# Side-chain swaps in a nanobody against an XRE family regulator

The target is a transcriptional regulator of the XRE family, possibly just one domain of the protein. Its site combines a loop with neighbouring helices and offers both hydrophobic and positively charged side chains.

Target sequence: MDKDLAHRNILSRFYQALDDLIAKKIIRGVNTYCRLYGIDRRNLTKQREDLSRSIFDVSWLVPLVSVYNISATWLLTGTGEMYT

The starting design, a 125-residue nanobody: QVQLVETGGGLVQTGGSLRLSCKASGRVSSTVYMGWFRQAPGKERDFVAKIIWLVGTTTYADSVKGRFTISRDNASNMVYLLMNNLKPEDTAVYYCAARRSAYDDGNSASEYDYWGQGTQVTVSS

Predicted structure:
């Protein structure tokens, strides 16, 4: 497995899911997600600008799965549906 | 759908303590906030306290800060409100509430989706 490609693909799906939640008005915006879950907004933005960076914290994924019904399988592998 | 049932209300003297419990059932993991509100006769439901269900961060109304403590137990789907140094002004029906949306970040009762039936707290002078 190409570790750099897997890293970038997981992050791409993270941002896709976050954007979808915002578009559906489930969360107001990136600032809300960061504030609720203790994520540094600057780091989240910088990581988005260059998916190959290693600023990412795996804990950023947790609320998507446990609160917002994003599939952990889809998030990690890209298979199946985005929502459970 | 989340169902909420409050217990622990009662009559207590000024300066006393009381612990309210709220049992949550259904899709509890999908809630963003759990909270407590209170309503005196003829008044609106006023914010008391809230907790971010996943991470446990708490927020309190100024009138109860330092006297009340909200907590939760994710494993048992319980929310608690420990009320110390109770005053006659704290007399109200206390409601447990749950909110699924993170869209708004206010403390208004209108932002909460699910409500318990309420439990009466009466503080005698």

Every structure and binding effect described here is predicted by computation, not measured. Residues are numbered sequentially along each chain, without an antibody numbering scheme. All swaps are in the nanobody's binding loops, CDR1, CDR2 and CDR3, and each variant is made from and compared with the working design, the best so far.

## Ala102Phe and Asp105Lys

In CDR3, Ala102 lies against target Ile27 and shares a backbone hydrogen bond with target Ile26, while Asp105 forms a salt bridge with target Arg35. What happens when the first becomes phenylalanine and the second lysine?

The pair is predicted to weaken binding greatly, and the variant cannot be placed reliably on the target. The ring may crowd the target loop, and lysine would bring a positive charge to an arginine. Either could be responsible.

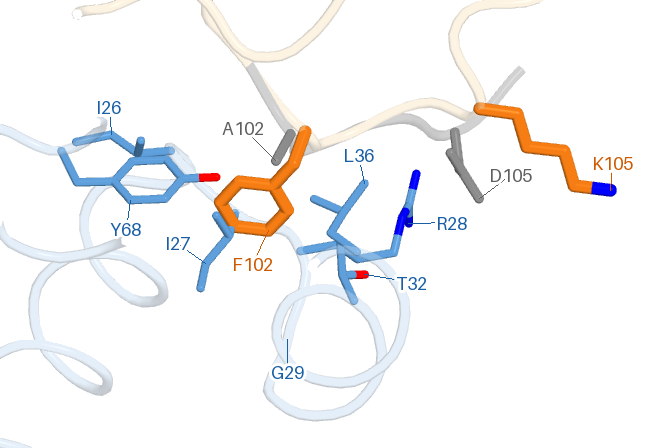
Ala102Phe and Asp105Lys, overlaid on the earlier design's pose near target Ile26, Ile27, Arg28 and Leu36, with old side chains gray, new ones orange and target residues blue. Throughout, dashed lines are the polar contacts of just the one model drawn; only those that persist from model to model count as bonds in the text.

## Tyr103Pro

Tyr103 of CDR3 rests against target Lys25, Ile27 and Arg28, and its backbone hydrogen-bonds to target Ile26 and Arg28. How does proline fare here?

A large predicted loss follows, with no dependable binding pose. Proline lacks an amide hydrogen and restricts the backbone, so it probably disrupts the pairing with the target loop while also removing the aromatic surface.

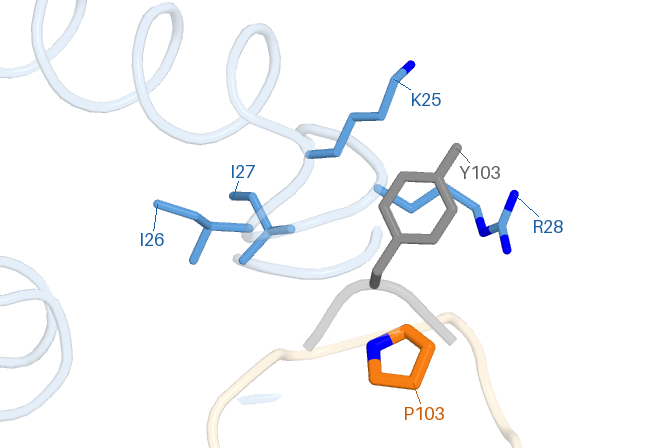
Tyr103Pro beside target Lys25, Ile26, Ile27 and Arg28.

## Tyr33Arg

In CDR1, Tyr33 leans on Leu36 in a target helix. What does arginine do in its place?

It is predicted to weaken binding severely, leaving the arrangement of the complex uncertain. A flexible, charged side chain is likely a poor substitute for a ring covering a leucine, especially with target Arg35 next along the helix.

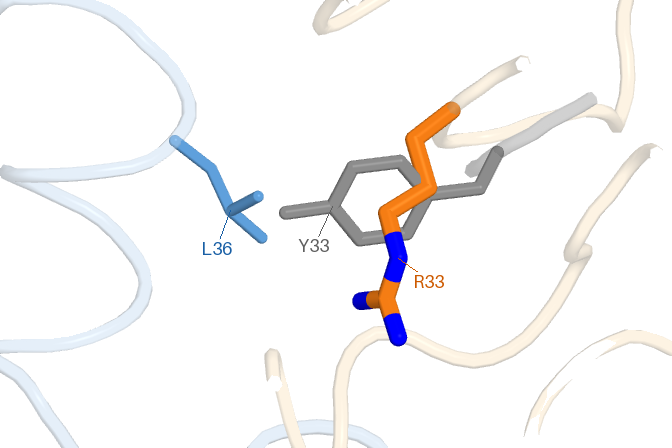
Tyr33Arg beside target Leu36.

## Ser101Gly

Ser101 of CDR3 only grazes target Lys25 and Ile26. What comes of removing its side chain?

The swap is predicted to strengthen binding, and Gly101 joins the working design. Glycine just brushes target Ile26, and the binder's Ala102 loses its packing with target Ile27, so the contacts do not explain the gain. Glycine's small size and backbone freedom may help CDR3 settle against the target loop.

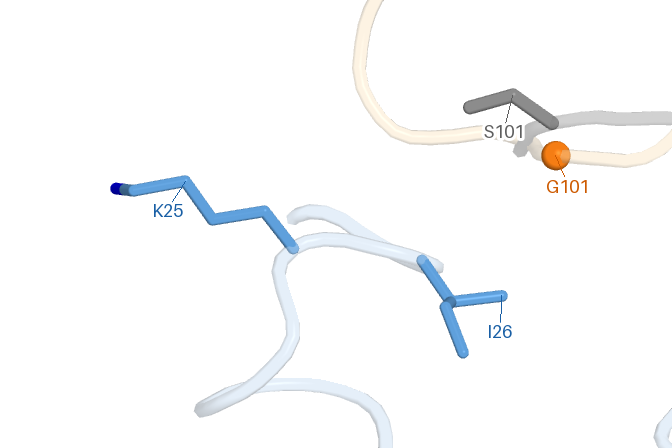
Ser101Gly near target Lys25 and Ile26.

## Tyr103Pro alongside Gly101

Tyr103 now lies against target Lys25 and Arg28, still pairing its backbone with target Ile26. How does proline behave with a glycine nearby?

The predicted loss is again large, and no trustworthy pose emerges. Extra flexibility at position 101 apparently cannot make up for the missing amide hydrogen and aromatic ring.

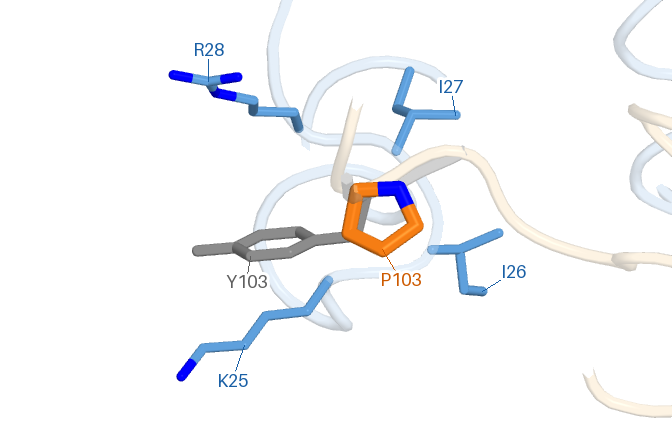
Tyr103Pro in the Gly101 design, beside target Lys25, Ile26, Ile27 and Arg28.

## Tyr103Glu

The same tyrosine sits between two positive target residues, Lys25 and Arg28. What is the effect of a negatively charged glutamate?

Glutamate is predicted to weaken binding sharply, and the model finds no convincing placement. It can still donate a backbone hydrogen bond, so the side chain itself seems to matter. Lysine and arginine have long hydrocarbon stems, which a flat ring may suit better than a carboxylate does.

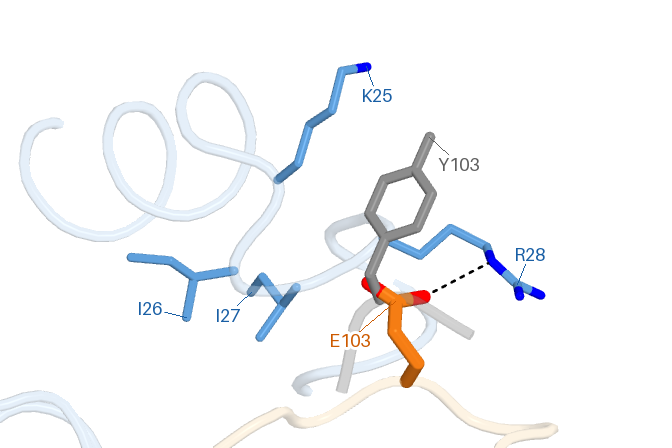
Tyr103Glu with target Lys25, Ile26, Ile27 and Arg28.

## Thr31Ser and Asp104Glu

Thr31 of CDR1 makes glancing contact with target Val67, and Asp104 of CDR3 forms a salt bridge with target Arg28. What follows from trimming the first to serine and lengthening the second to glutamate?

Together they give a predicted gain, and both enter the working design. Ser31 still skims target Val67, Glu104 keeps the salt bridge, and the binder's Ala102 adds a backbone hydrogen bond with target Arg28. The longer acid may let the loops align better, though neither swap is tested alone.

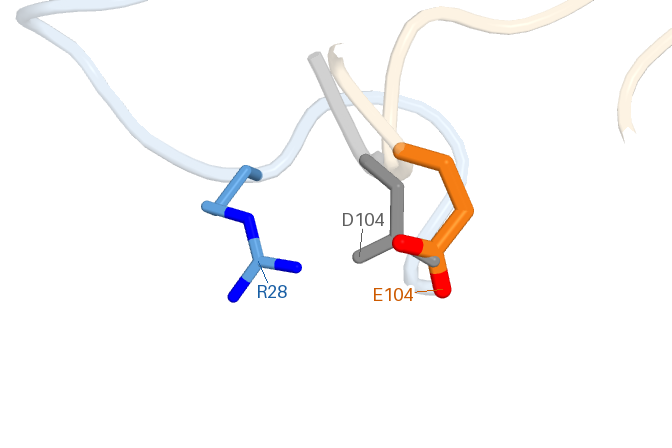
Asp104Glu beside target Arg28.

## Ile52Ala

Ile52 of CDR2 presses against target Leu36, as the binder's Tyr33 does. How does the design respond to alanine here?

The result is a large predicted loss, without a reliable pose. A lone methyl group probably falls short of the target leucine and leaves a gap in the hydrophobic contact.

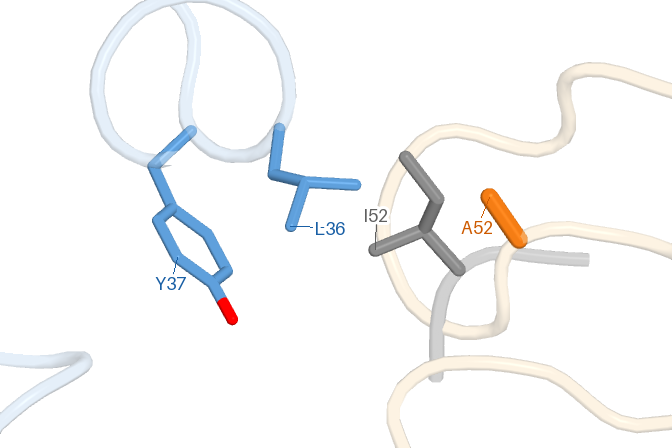
Ile52Ala near target Leu36 and Tyr37.

## Ile52Val

Valine is one carbon smaller than Ile52 and branches in the same way. What does it mean for the contact with target Leu36?

Predicted binding is essentially unchanged, and the working design keeps isoleucine. Val52 still reaches target Leu36. Taken with the alanine variant, this suggests that the position needs enough hydrophobic bulk to meet the leucine, with some latitude in size.

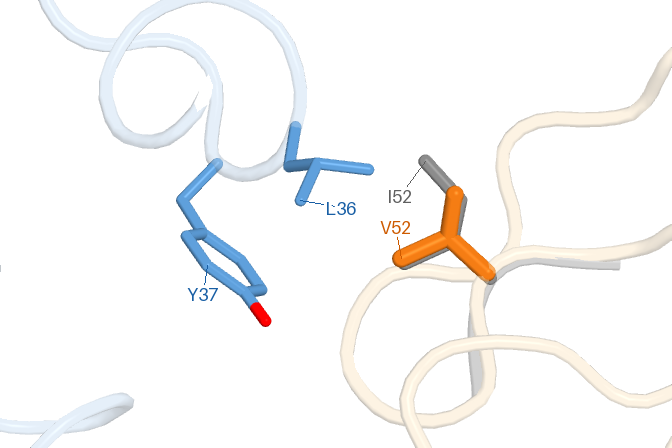
Ile52Val near target Leu36 and Tyr37.

## Arg100Leu and Ala102Val

In CDR3, Arg100 only brushes target Asn69, while Ala102 contacts target Ile27 and pairs its backbone with target Ile26 and Arg28. What if they become leucine and valine?

This variant is predicted to weaken binding and is set aside. Leu100 makes no lasting target contact. Val102 keeps the backbone bonds but packs against target Thr32 and Leu36 instead of Ile27, and the binder's Tyr103 loses its backbone bonds to target Ile26 and Arg28. The bulkier valine may push the loop out of alignment, although a role for leucine cannot be excluded.

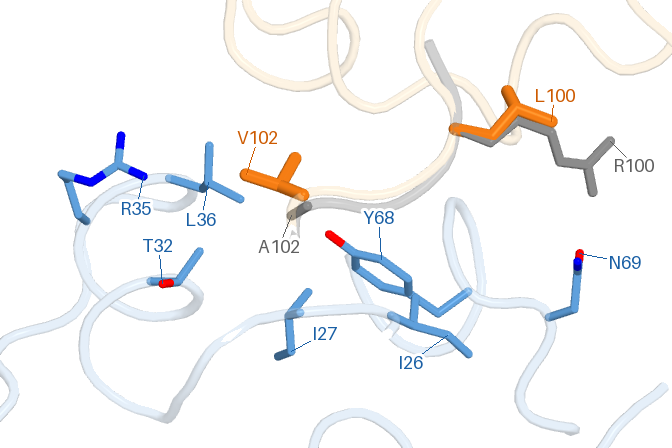
Arg100Leu and Ala102Val among target Ile26, Ile27, Thr32, Leu36 and Asn69.

## Arg100Tyr

Arg100 still has only its faint contact with target Asn69. How does a tyrosine compare?

Tyrosine brings a predicted gain and is carried forward. The contacts offer no explanation: Tyr100 has no steady partner on the target, the binder's Val32 leaves target Leu36, and its Ala102 loses the backbone bond with target Arg28. The ring might support the shape of CDR3, or shedding a positive charge might help near this basic site.

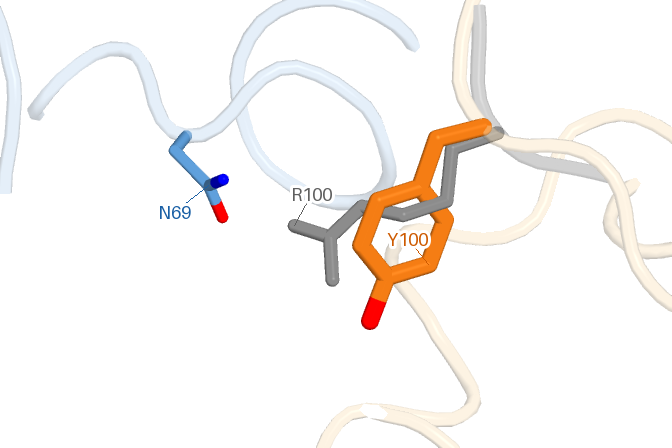
Arg100Tyr near target Asn69.

## Leu54Pro

Leu54 of CDR2 nestles against a hydrophobic patch formed by target Tyr37, Pro63 and Val67. What happens with proline?

Binding is predicted to weaken drastically, and the nanobody's position becomes uncertain. Proline is nonpolar, but its ring folds back onto the backbone, so it probably cannot span the patch and may also distort CDR2.

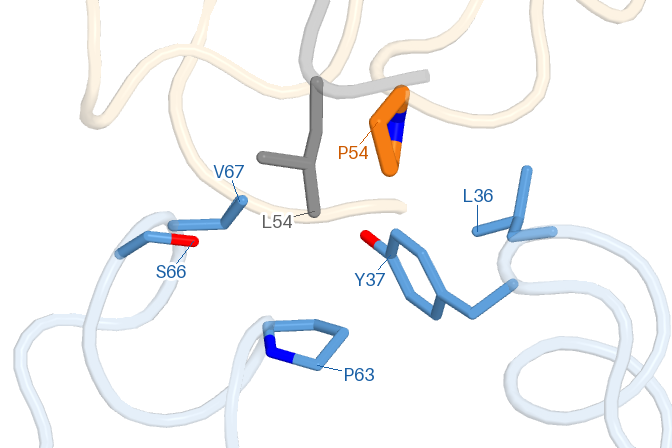
Leu54Pro facing target Tyr37, Pro63 and Val67.

## Leu54Val

Valine is hydrophobic like Leu54 but shorter. How does it do against target Tyr37, Pro63 and Val67?

Here the predicted loss is large. Val54 retains only target Tyr37. The binder's Val32 gains contact with target Leu36, and its Val55 with target Leu36 and Tyr37, but Ser30 loses a hydrogen bond to target Asn69 and Asp105 its salt bridge with target Arg35. Leucine's reach seems to fill the patch and keep the rest of the interface aligned.

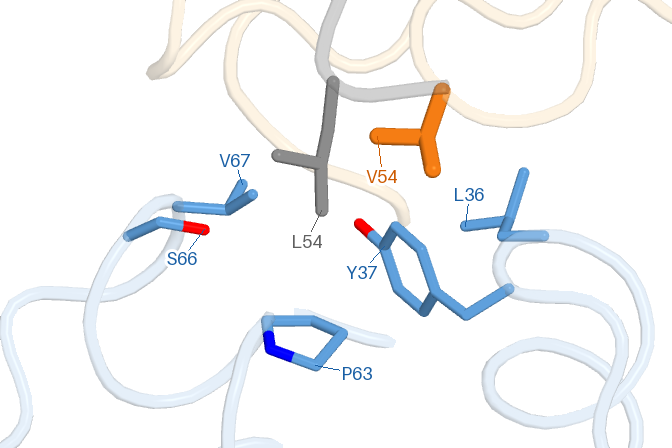
Leu54Val facing target Tyr37, Pro63 and Val67.

## Tyr103Ile

Tyr103 lies along target Lys25 and Arg28, with backbone bonds to target Ile26 and Arg28. What does a branched, nonaromatic isoleucine do here?

It is predicted to weaken binding by a wide margin. Ile103 touches target Lys25, Ile26, Ile27 and Arg28, yet the backbone hydrogen bonds are gone. Broad nonpolar contact appears insufficient, and tyrosine may have the shape that allows packing and backbone pairing together.

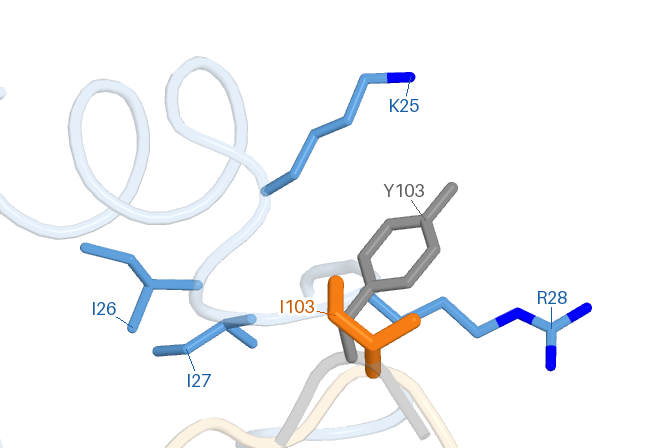
Tyr103Ile against target Lys25, Ile26, Ile27 and Arg28.

## Ser30Arg and Arg99Lys

Ser30 of CDR1 hydrogen-bonds to target Asn69, whereas Arg99 of CDR3 has no persistent target contact. What results from arginine at the first and lysine at the second?

The two swaps are predicted to strengthen binding, and the working design takes both. Arg30 keeps the bond to target Asn69, and Lys99 has no stable target partner. The binder's Ala102 regains its backbone bond with target Arg28, while its Arg27 loses a hydrogen bond to target Asn69 and its Glu104 the salt bridge with target Arg28. This mixed exchange gives no clear reason for the gain, and neither swap can be credited alone.

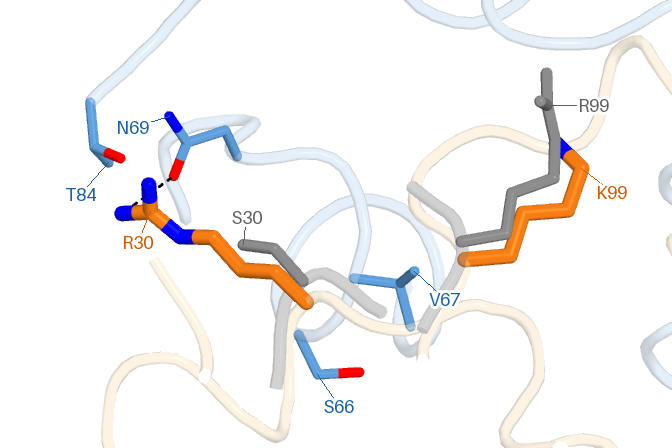
Ser30Arg and Arg99Lys, shown with target Ser66, Val67, Asn69 and Thr84.

## Gly101Glu

Gly101 makes only fleeting contact with target Ile26, next to the positive target Lys25. How does glutamate fare?

A large predicted loss results. Glu101 merely grazes target Lys25 and Ile26 and forms no salt bridge. Since glycine also outperforms serine, this position probably benefits from minimal bulk or a flexible backbone.

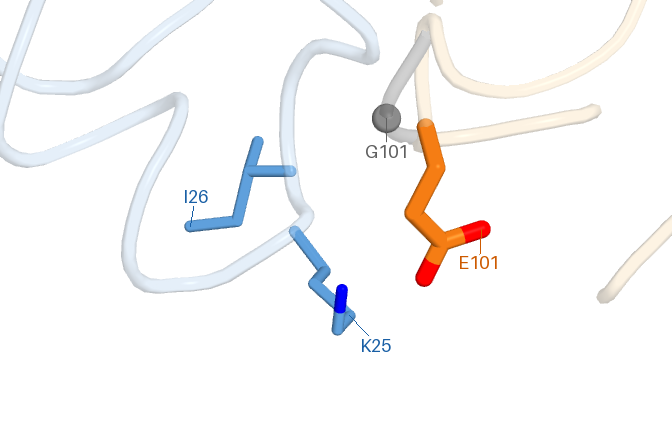
Gly101Glu near target Lys25 and Ile26.

## Leu54Phe

Leu54 still spans target Tyr37, Pro63 and Val67. What does the larger phenylalanine do on this patch?

It is predicted to weaken binding, though less than valine or proline. Phe54 keeps target Tyr37 and Pro63 but misses Val67. The binder's Arg30 now packs against target Val67 and hydrogen-bonds to its backbone, its Val32 trades target Tyr68 for Leu36, and its Ala102 loses the backbone bond with target Ile26 and the packing with Ile27. The ring seems to shift the nanobody at the expense of CDR3's fit.

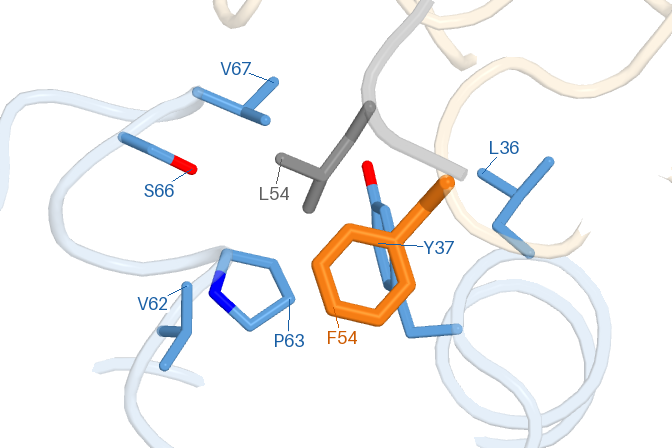
Leu54Phe facing target Tyr37, Pro63 and Val67.

## The final design

The best design overall carries Ser30Arg, Thr31Ser, Arg99Lys, Arg100Tyr, Ser101Gly and Asp104Glu. It shows a large predicted gain over the start, and its interface is modelled with confidence.

Final sequence: QVQLVETGGGLVQTGGSLRLSCKASGRVSRSVYMGWFRQAPGKERDFVAKIIWLVGTTTYADSVKGRFTISRDNASNMVYLLMNNLKPEDTAVYYCAAKYGAYEDGNSASEYDYWGQGTQVTVSS

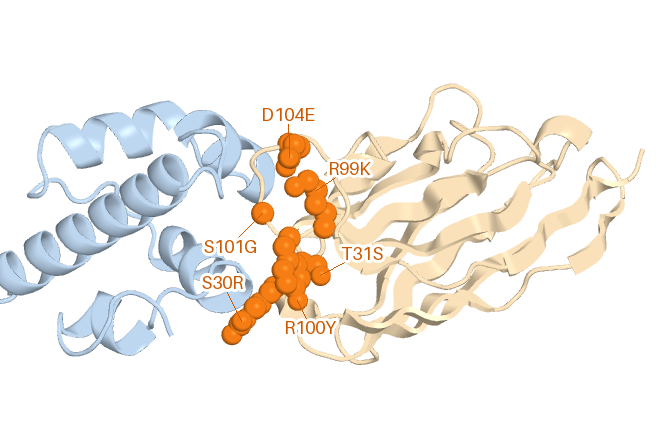
The whole final complex, with the target pale blue, the binder pale orange and side chains that differ from the start as orange spheres.

## What this target wants from a binder

The predictions favor a CDR3 that pairs backbone to backbone with the target loop at Ile26 and Arg28. In the binder, that goes with glycine at 101, a small alanine at 102 and tyrosine at 103 lying along target Lys25 and Arg28. They disfavor proline, glutamate or isoleucine at 103 and glutamate at 101. Larger residues at 102 fare poorly too, though only in combined swaps.

On the target helices, the predictions favor well-fitted hydrophobic side chains. Binder Tyr33 and an isoleucine or valine at 52 cover target Leu36, while binder Leu54 spans target Tyr37, Pro63 and Val67. Arginine at 33, alanine at 52, and proline, valine or phenylalanine at 54 are the choices to avoid.

Around this core, the favored design keeps binder Val32 against target Tyr68, a hydrogen-bonding side chain at 30 for target Asn69, and an acid at 105 for target Arg35, though none is tested alone. Tyrosine is preferred to arginine at binder position 100 despite making no steady contact. Overall, the predicted gains come from the margins of the interface, with its central side chains left in place.